The target is the bacterial small ribosomal subunit protein uS4.

Target sequence: MLLQLLESRLDNVIYRMGFGSTRAEARQLVSHKAVTVNGQVVNIPSYQVKAGDVVAVREKAKKQVRIQEALGLAAQIGFPGWVSVDTAKMEGIFKNMPDRSELSGDINEQLVVEFYSK

Starting binder sequence: SKLEQIRRARRKMLRMMRESLANYLDIIENDEDDDEDDDEIEFEDFKLDLRVIIRLYRRRVRAILAQ

Modelled complex:
């Protein structure tokens, strides 16, 4: 499913885990080498995260105010069911590809594809 | 005491700015010497943090004044 593949992009996973307050900010965190996947720095926003992967904020980036602020807000709102986030460690697990019903929302699939294809 | 709350918010903002600067300096002093491009990225991240800190302060002041 295309939306599931889009949600497994590292920049989207970072956003869903609450490390960035917008998708653009989350993408910038990835490109600025602020995050790791299974302990390895990954700076490719389109990197496909797999079930079981551990996504974390790098130690040197944990003190960034923008990350702390985003995570505090996300913790109040709640995280999607396909991620599990330890806010104290600033790390999360991508548990599974999201179910299609979990992806039902206001955003048209075609518009999302066009955004990420440009 | 809205004034006292605003003064406390200002002190918190200044403390957060000092901590952000200290973190930035620690990173550039202790980071790998072989990757000078990272220094530019770290400075941009520091500037972004300052913008967030100022926004948090302004938001707090508006909330205090709306009480």
């Amino acid at each position: 499913m295309l939306l599931q593949l889009l949600e497994s992009r590292l920049d989207n996973v970072i956003y869903r885990m609450g490390f960035g307050s917008t998708r653009a900010e989350a993408r910038q965190l990835v490109s600025h080498k602020a995050v790791t996947v299974n302990g390895q720095v990954v700076n490719i926003p389109s990197y496909q995260v797999k079930a079981g992967d551990v996504v974390a904020v790098r130690e040197k980036a944990k003190k960034q105010v923008r990350i702390q602020e985003a995570l505090g807000l996300a913790a109040q709102i709640g995280f999607p069911g396909w991620v599990s986030v330890d806010t104290a460690k600033m790390e999360g697990i991508f548990k599974n590809m999201p179910d299609r019903s979990e992806l039902s929302g206001d955003i048209n699939e075609q518009l999302v594809v066009e955004f990420y294809s440009k | 005491s809205k004034l006292e709350q605003i003064r406390r918010a200002r002190r918190k903002m200044l403390r957060m700015m000092r901590e952000s600067l200290a973190n930035y300096l620690d990173i550039i002093e202790n980071d790998e010497d072989d990757d000078e491009d990272d220094d530019e990225i770290e400075f941009e991240d520091f500037k972004l943090d300052l913008r967030v800190i100022i926004r948090l302060y302004r938001r707090r002041v508006r909330a205090i004044l709306a009480q």

Every structure here is predicted, and every verdict on binding is computed from those predicted interfaces rather than measured.

Should I expect D35E+D49Y to boost binding? The binder's loop residue D35 forms a salt bridge with the target's K33, while D49, in helix 2, rests against the target's Q64 and V65 and hydrogen-bonds to the backbone of V65 and R66. No, expect a steep decline from the starting design. The mutant has no reliable placement on the target. A tyrosine ring probably cannot fit where aspartate meets the backbone, though either mutation could contribute.

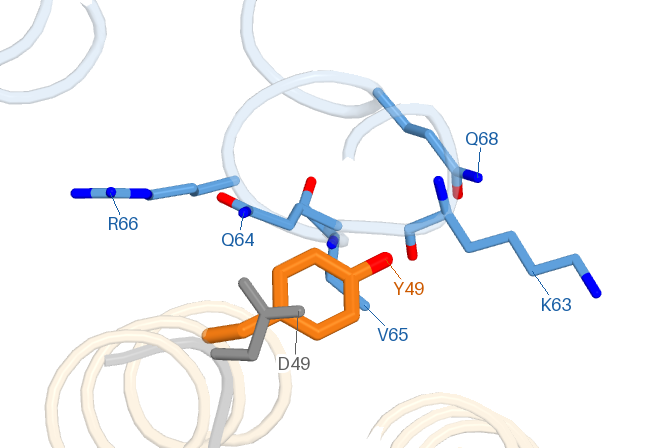
D49Y, overlaid on the earlier design's pose near the target's K63 to R66 and Q68, with the old side chain gray, the new one orange and target residues blue. The close-ups each come from a single predicted structure, whose polar contacts are dashed; a bond that most other predictions lack is treated as absent in the text.

How does I6V+I27Y change binding? Both positions lie in binder helix 1, where I6 has no lasting contact with the target and I27 only grazes its K60. The pair is predicted to erode binding, and the binder's position becomes uncertain. Tyrosine may be too bulky beside K60, but its effect cannot be separated from that of I6V.

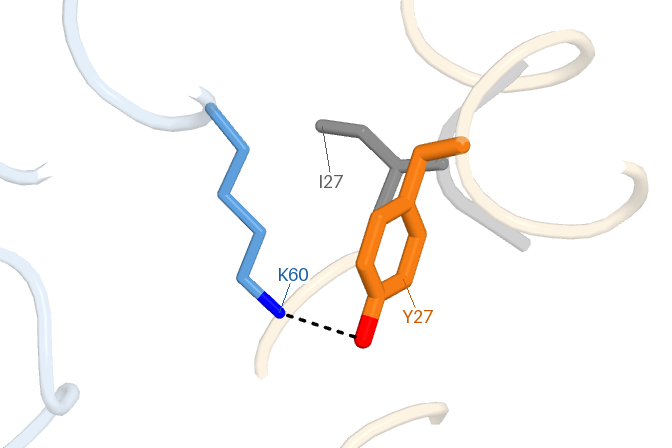
I27Y beside the target's K60.

Does D35R+D49A favour or disfavour binding? It again replaces the salt bridge to the target's K33 and the aspartate bonded to the backbone of V65 and R66. It strongly disfavours predicted binding, and no dependable complex emerges. Arginine could repel K33, and alanine has no side-chain group for hydrogen bonding, so both are suspects.

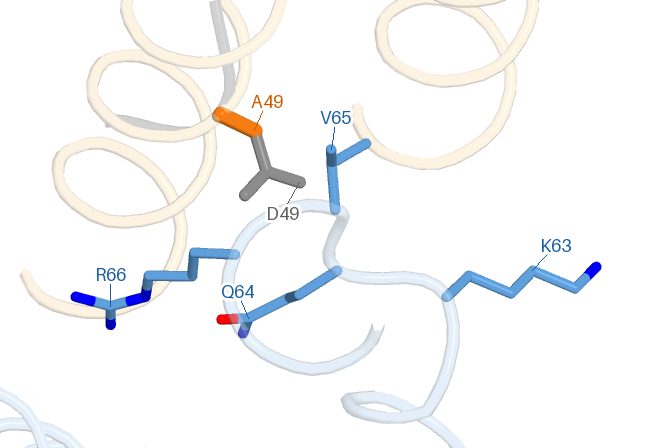
D49A, overlaid on the earlier design's pose near the target's K63 to R66.

Is D49W likely to boost binding? This time only the aspartate that meets the target's Q64, V65 and R66 changes. No, expect a large decline, with no settled binding position. Changing residue 49 is thus enough to upset the modelled complex. The broad indole ring presumably cannot reproduce the close approach of a small polar group to the backbone.

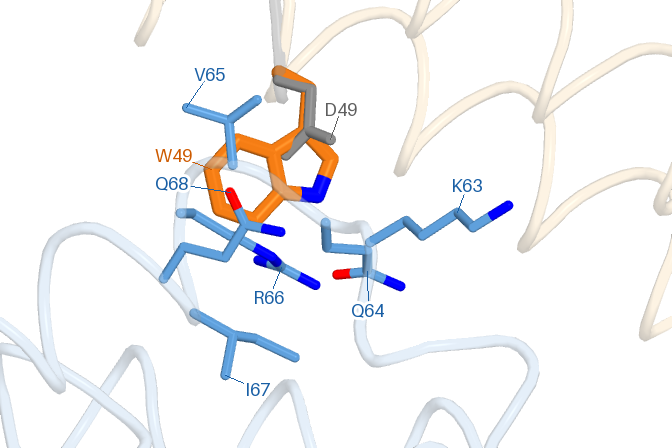
D49W, overlaid on the earlier design's pose near the target's K63 to Q68.

What does D49E do to binding? It keeps the charge of the residue bonded to the target's V65 and R66 backbone and adds one methylene. It severely erodes predicted binding, leaving the pose unresolved. Negative charge is evidently not sufficient here. Hydrogen bonds are sensitive to distance and angle, and glutamate probably overshoots.

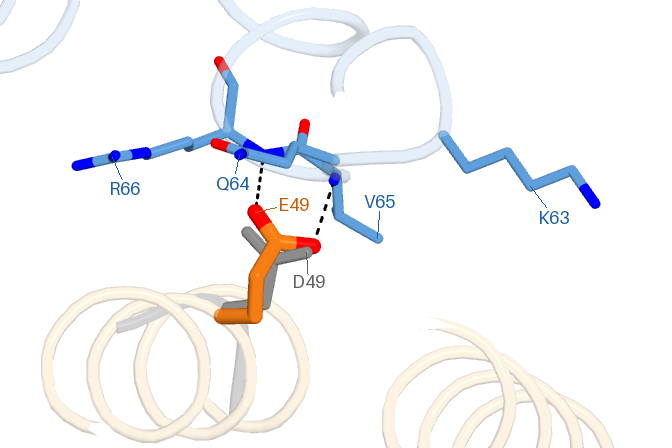
D49E near the target's K63 to R66.

Does I27W+V52D help or hinder binding? The binder's I27 brushes the target's K60, and V52, in helix 2, lies against V65 and R66. It is predicted to hinder binding greatly, and the mutant cannot be placed with confidence. Putting a charge against the nonpolar V65 is probably costly, although the bulky tryptophan may share the blame.

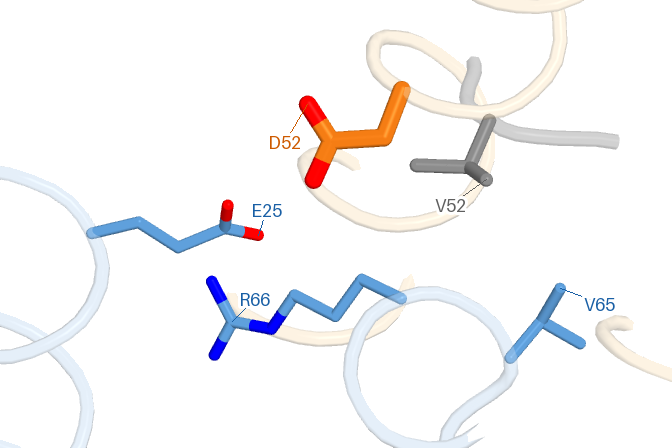
V52D near the target's E25, V65 and R66.

Should I expect a boost from I41L+D49E? I41, in binder helix 2, leans on the target's H32, and D49 bonds to the backbone of V65 and R66. No, expect a sharp decline, again without a trustworthy pose. D49E had this effect alone, so the mutant says little about leucine at 41 except that it offers no rescue.

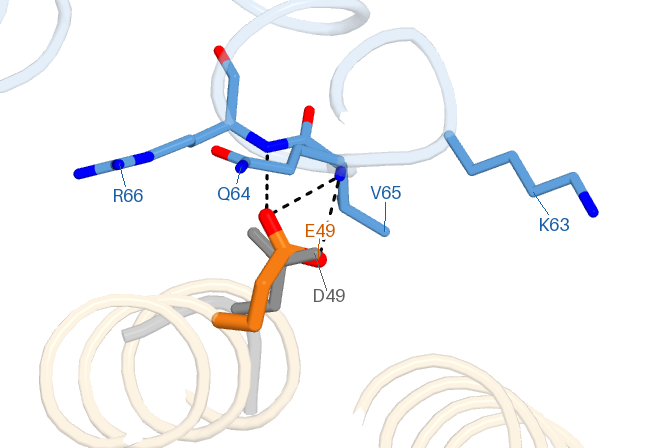
D49E, from I41L+D49E, near the target's K63 to R66.

How does L48A affect binding? L48, in binder helix 2, sits against the target's R66. The mutation boosts predicted binding, and this mutant becomes the running best. Alanine still touches R66. A methyl group may supply enough contact while leaving the long arginine more room beside the binder's D45, its salt-bridge partner.

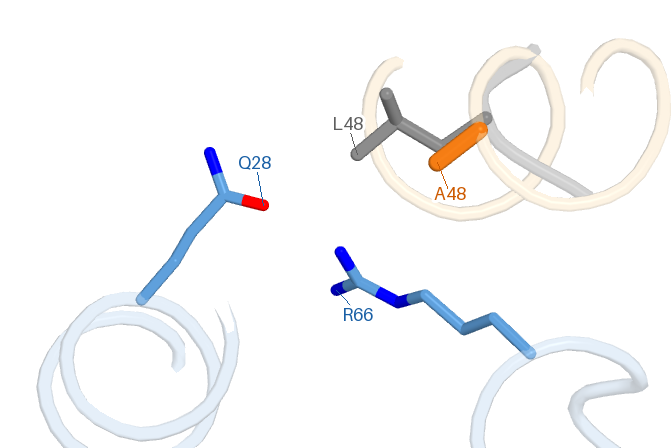
L48A near the target's Q28 and R66.

Does Y24F favour or disfavour binding? It removes the hydroxyl from a helix 1 residue that has no regular contact with the target. In the prediction it does neither, so the running best is unchanged. Phenylalanine also stays clear of the interface, which probably explains the tolerance. Elsewhere, the binder's E44 gains a hydrogen bond to the target's H32, with no evident benefit.

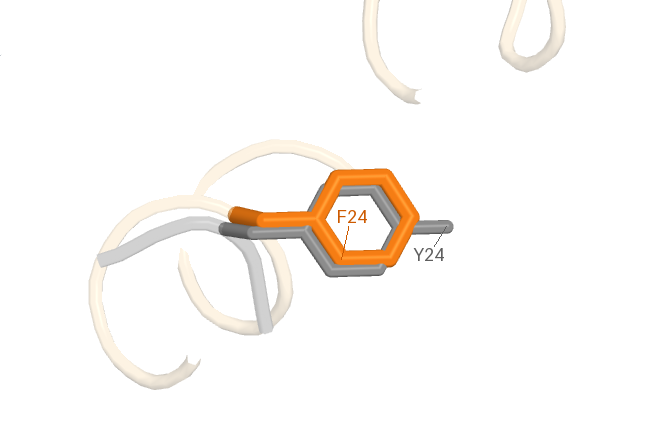
Y24F, with no target residue close enough to draw.

Should I expect I27L+E42K to boost binding? I27 has only a glancing contact with the target's K60, while E42, in binder helix 2, forms a salt bridge with that lysine. Yes, a boost is likely, and both mutations join L48A in the running best. L27 now nestles against K60, K42 makes no persistent contact, and the binder's E44 hydrogen-bonds to the target's H32. Leucine may fit the lysine's hydrocarbon stem better, though neither mutation is tested alone. The E42 salt bridge appears dispensable in this setting.

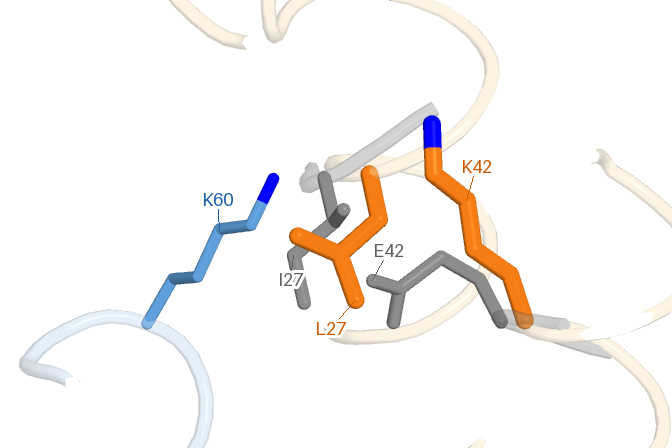
I27L+E42K near the target's K60.

What does A48G do to binding? It removes the methyl group that touches the target's R66. It erodes predicted binding and is not kept. Glycine loses that contact, and a new one between the binder's D31 and the target's K60 does not compensate. Glycine also tends to loosen helices, so position 48 seems to want a side chain that is small but present.

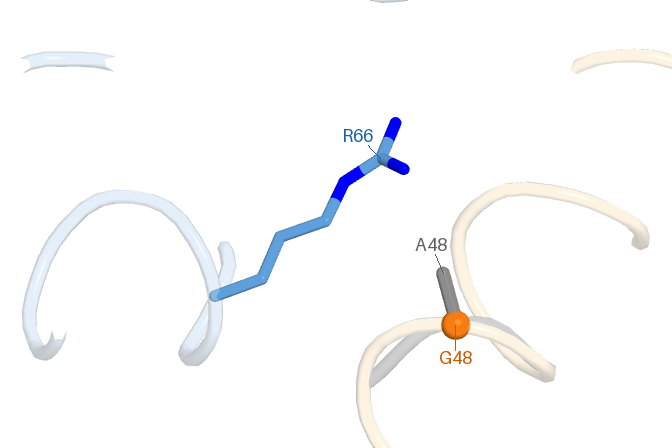
A48G beside the target's R66.

Does N23A+D45E help or hinder binding? N23, in binder helix 1, touches the target's K63. D45, in helix 2, hydrogen-bonds to the target's H32 and Q64, rests on Q64 and forms a salt bridge with R66. The pair strongly disfavours predicted binding, and no convincing pose remains. A longer acid may be unable to satisfy all of aspartate's partners at once, but trimming N23 could matter too.

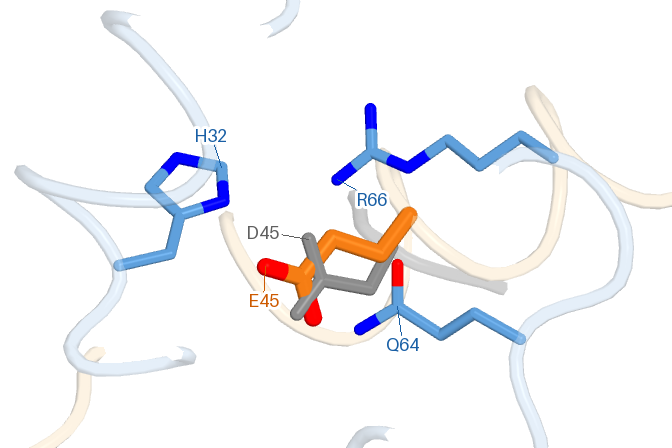
D45E near the target's H32, Q64 and R66.

Is D45N likely to boost binding? It swaps the acid linking the target's H32, Q64 and R66 for a neutral amide of similar size. No, expect a large decline. N45 hydrogen-bonds to H32 and R66 and still touches Q64, but the salt bridge and the hydrogen bond to Q64 are gone. The binder's E44 also loses its hold on H32. Since the shape hardly changes, the negative charge probably matters here.

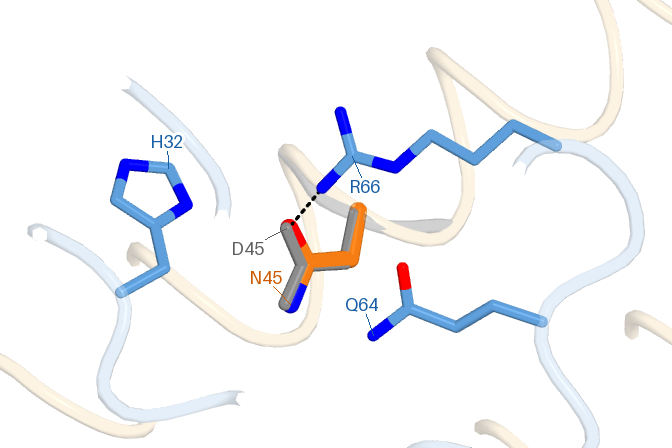
D45N near the target's H32, Q64 and R66.

How does D34E+D49L change binding? In the running best, the binder's loop residue D34 forms salt bridges with the target's R58 and K60, and D49 still bonds to the backbone of V65 and R66. Predicted binding erodes badly, and the binder finds no definite position. Leucine's side chain cannot hydrogen-bond, making it the likelier culprit, although D34E is not tested separately.

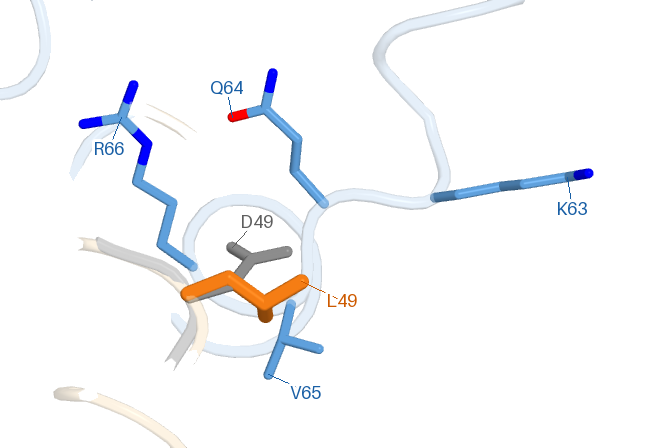
D49L, overlaid on the earlier design's pose near the target's K63 to R66.

Does D45Q favour or disfavour binding? It puts a longer, neutral side chain at the binder's link to the target's H32, Q64 and R66. It heavily disfavours predicted binding, with no credible pose. Asparagine at least keeps a defined complex, whereas both longer replacements occur in mutants that lose it. This suggests that the site needs aspartate's length as well as its charge.

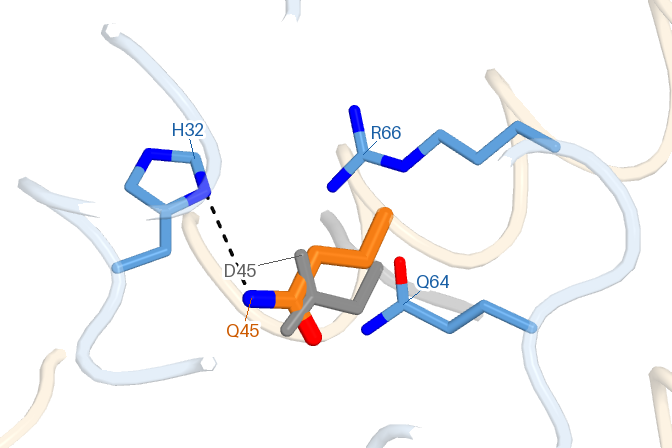
D45Q near the target's H32, Q64 and R66.

Should I expect R8K to boost binding? R8, early in binder helix 1, has no sustained contact with the target. No, expect essentially no change, and the running best stands. Lysine keeps the positive charge and likewise stays out of contact, so the target presumably has little chance to tell them apart.

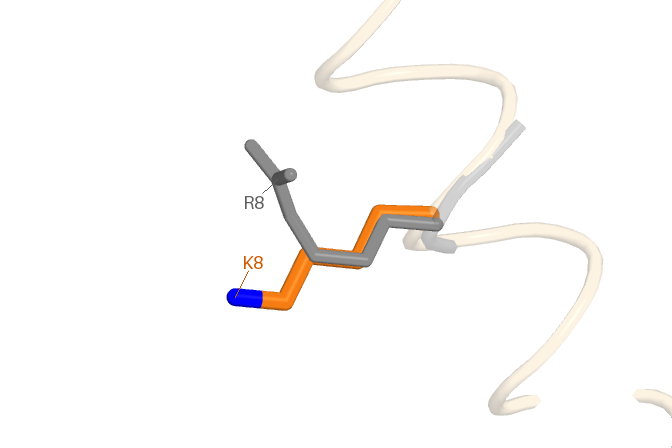
R8K, with no target residue near enough to draw.

What does D37N+K42L do to binding? Neither D37, in the binder's loop, nor K42, in helix 2, consistently touches the target. The pair boosts predicted binding and is carried into the running best. N37 hydrogen-bonds to the backbone of the target's H32 and lies against K33. L42 has no steady partner, and the binder's E44 loses its hydrogen bond to H32. The new loop contact is a plausible cause, since an amide can donate a hydrogen bond where a carboxylate cannot, but removing a positive charge near this basic surface may also help.

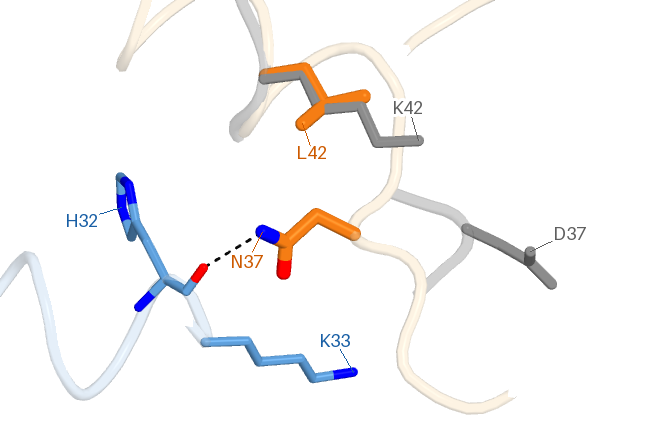
D37N+K42L near the target's H32 and K33, with the old binder overlaid on the new pose.

Does D49S help or hinder binding? It shortens and neutralises the residue that touches the target's Q64 and V65 and bonds to the backbone of V65 and R66. It is predicted to do neither, and the running best keeps D49. Serine gives up the Q64 contact but still touches V65 and hydrogen-bonds to the same backbone. What position 49 needs therefore seems to be a short hydrogen-bonding group, with charge optional, at least in this improved background.

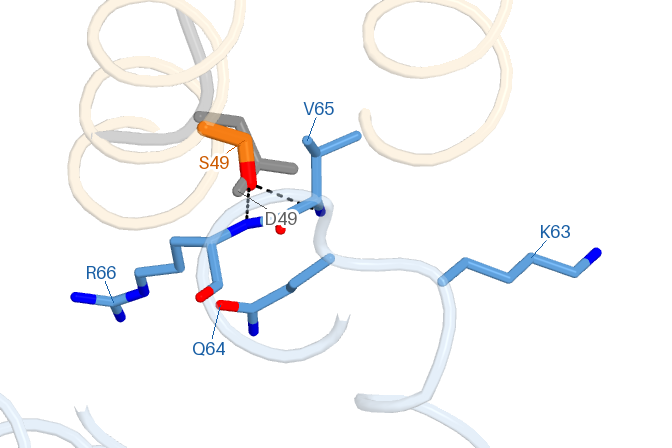
D49S near the target's K63 to R66.

The best design overall is the D37N+K42L mutant, which differs from the start by I27L+D37N+E42L+L48A. Its predicted binding is far better than the starting design's, and its interface is modelled with confidence.

Final binder sequence: SKLEQIRRARRKMLRMMRESLANYLDLIENDEDDDENDDEILFEDFKADLRVIIRLYRRRVRAILAQ

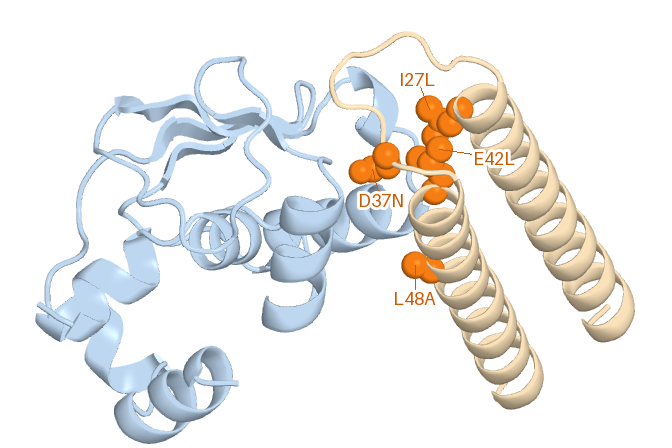
The whole final complex, with the target pale blue, the binder pale orange and the side chains that differ from the start as orange spheres.

The predictions favour a binder whose second helix meets the target's H32 and Q64 to R66 with short, well-placed side chains. Position 45 wants aspartate, which hydrogen-bonds to H32 and pairs with R66. Position 49 wants aspartate or serine to engage the backbone of V65 and R66. Between them, alanine at 48 fares better against R66 than either leucine or glycine.

Around this polar core, the favoured design keeps nonpolar contacts: the binder's M16, V52 and I53 cover the target's V65, L56 meets E69, and I41 joins E44 against H32. The binder's N23 touches the target's K63, and the loop acids D33 and E36 pair with K60. Most of these positions are not tested individually. Leucine at 27 against K60, asparagine at 37 against H32 and K33, and leucine at 42 are also favoured, though each arrives as part of a pair.

The predictions argue most clearly against lengthening or neutralising D45, putting a long or bulky residue at 49, and stripping position 48 to glycine. Nonpolar residues at 49, aromatic rings at 27 and an acid at 52 also look unfavourable, on the weaker evidence of double mutants. Conservative swaps away from the interface, at 8 and 24, are expected to make little difference.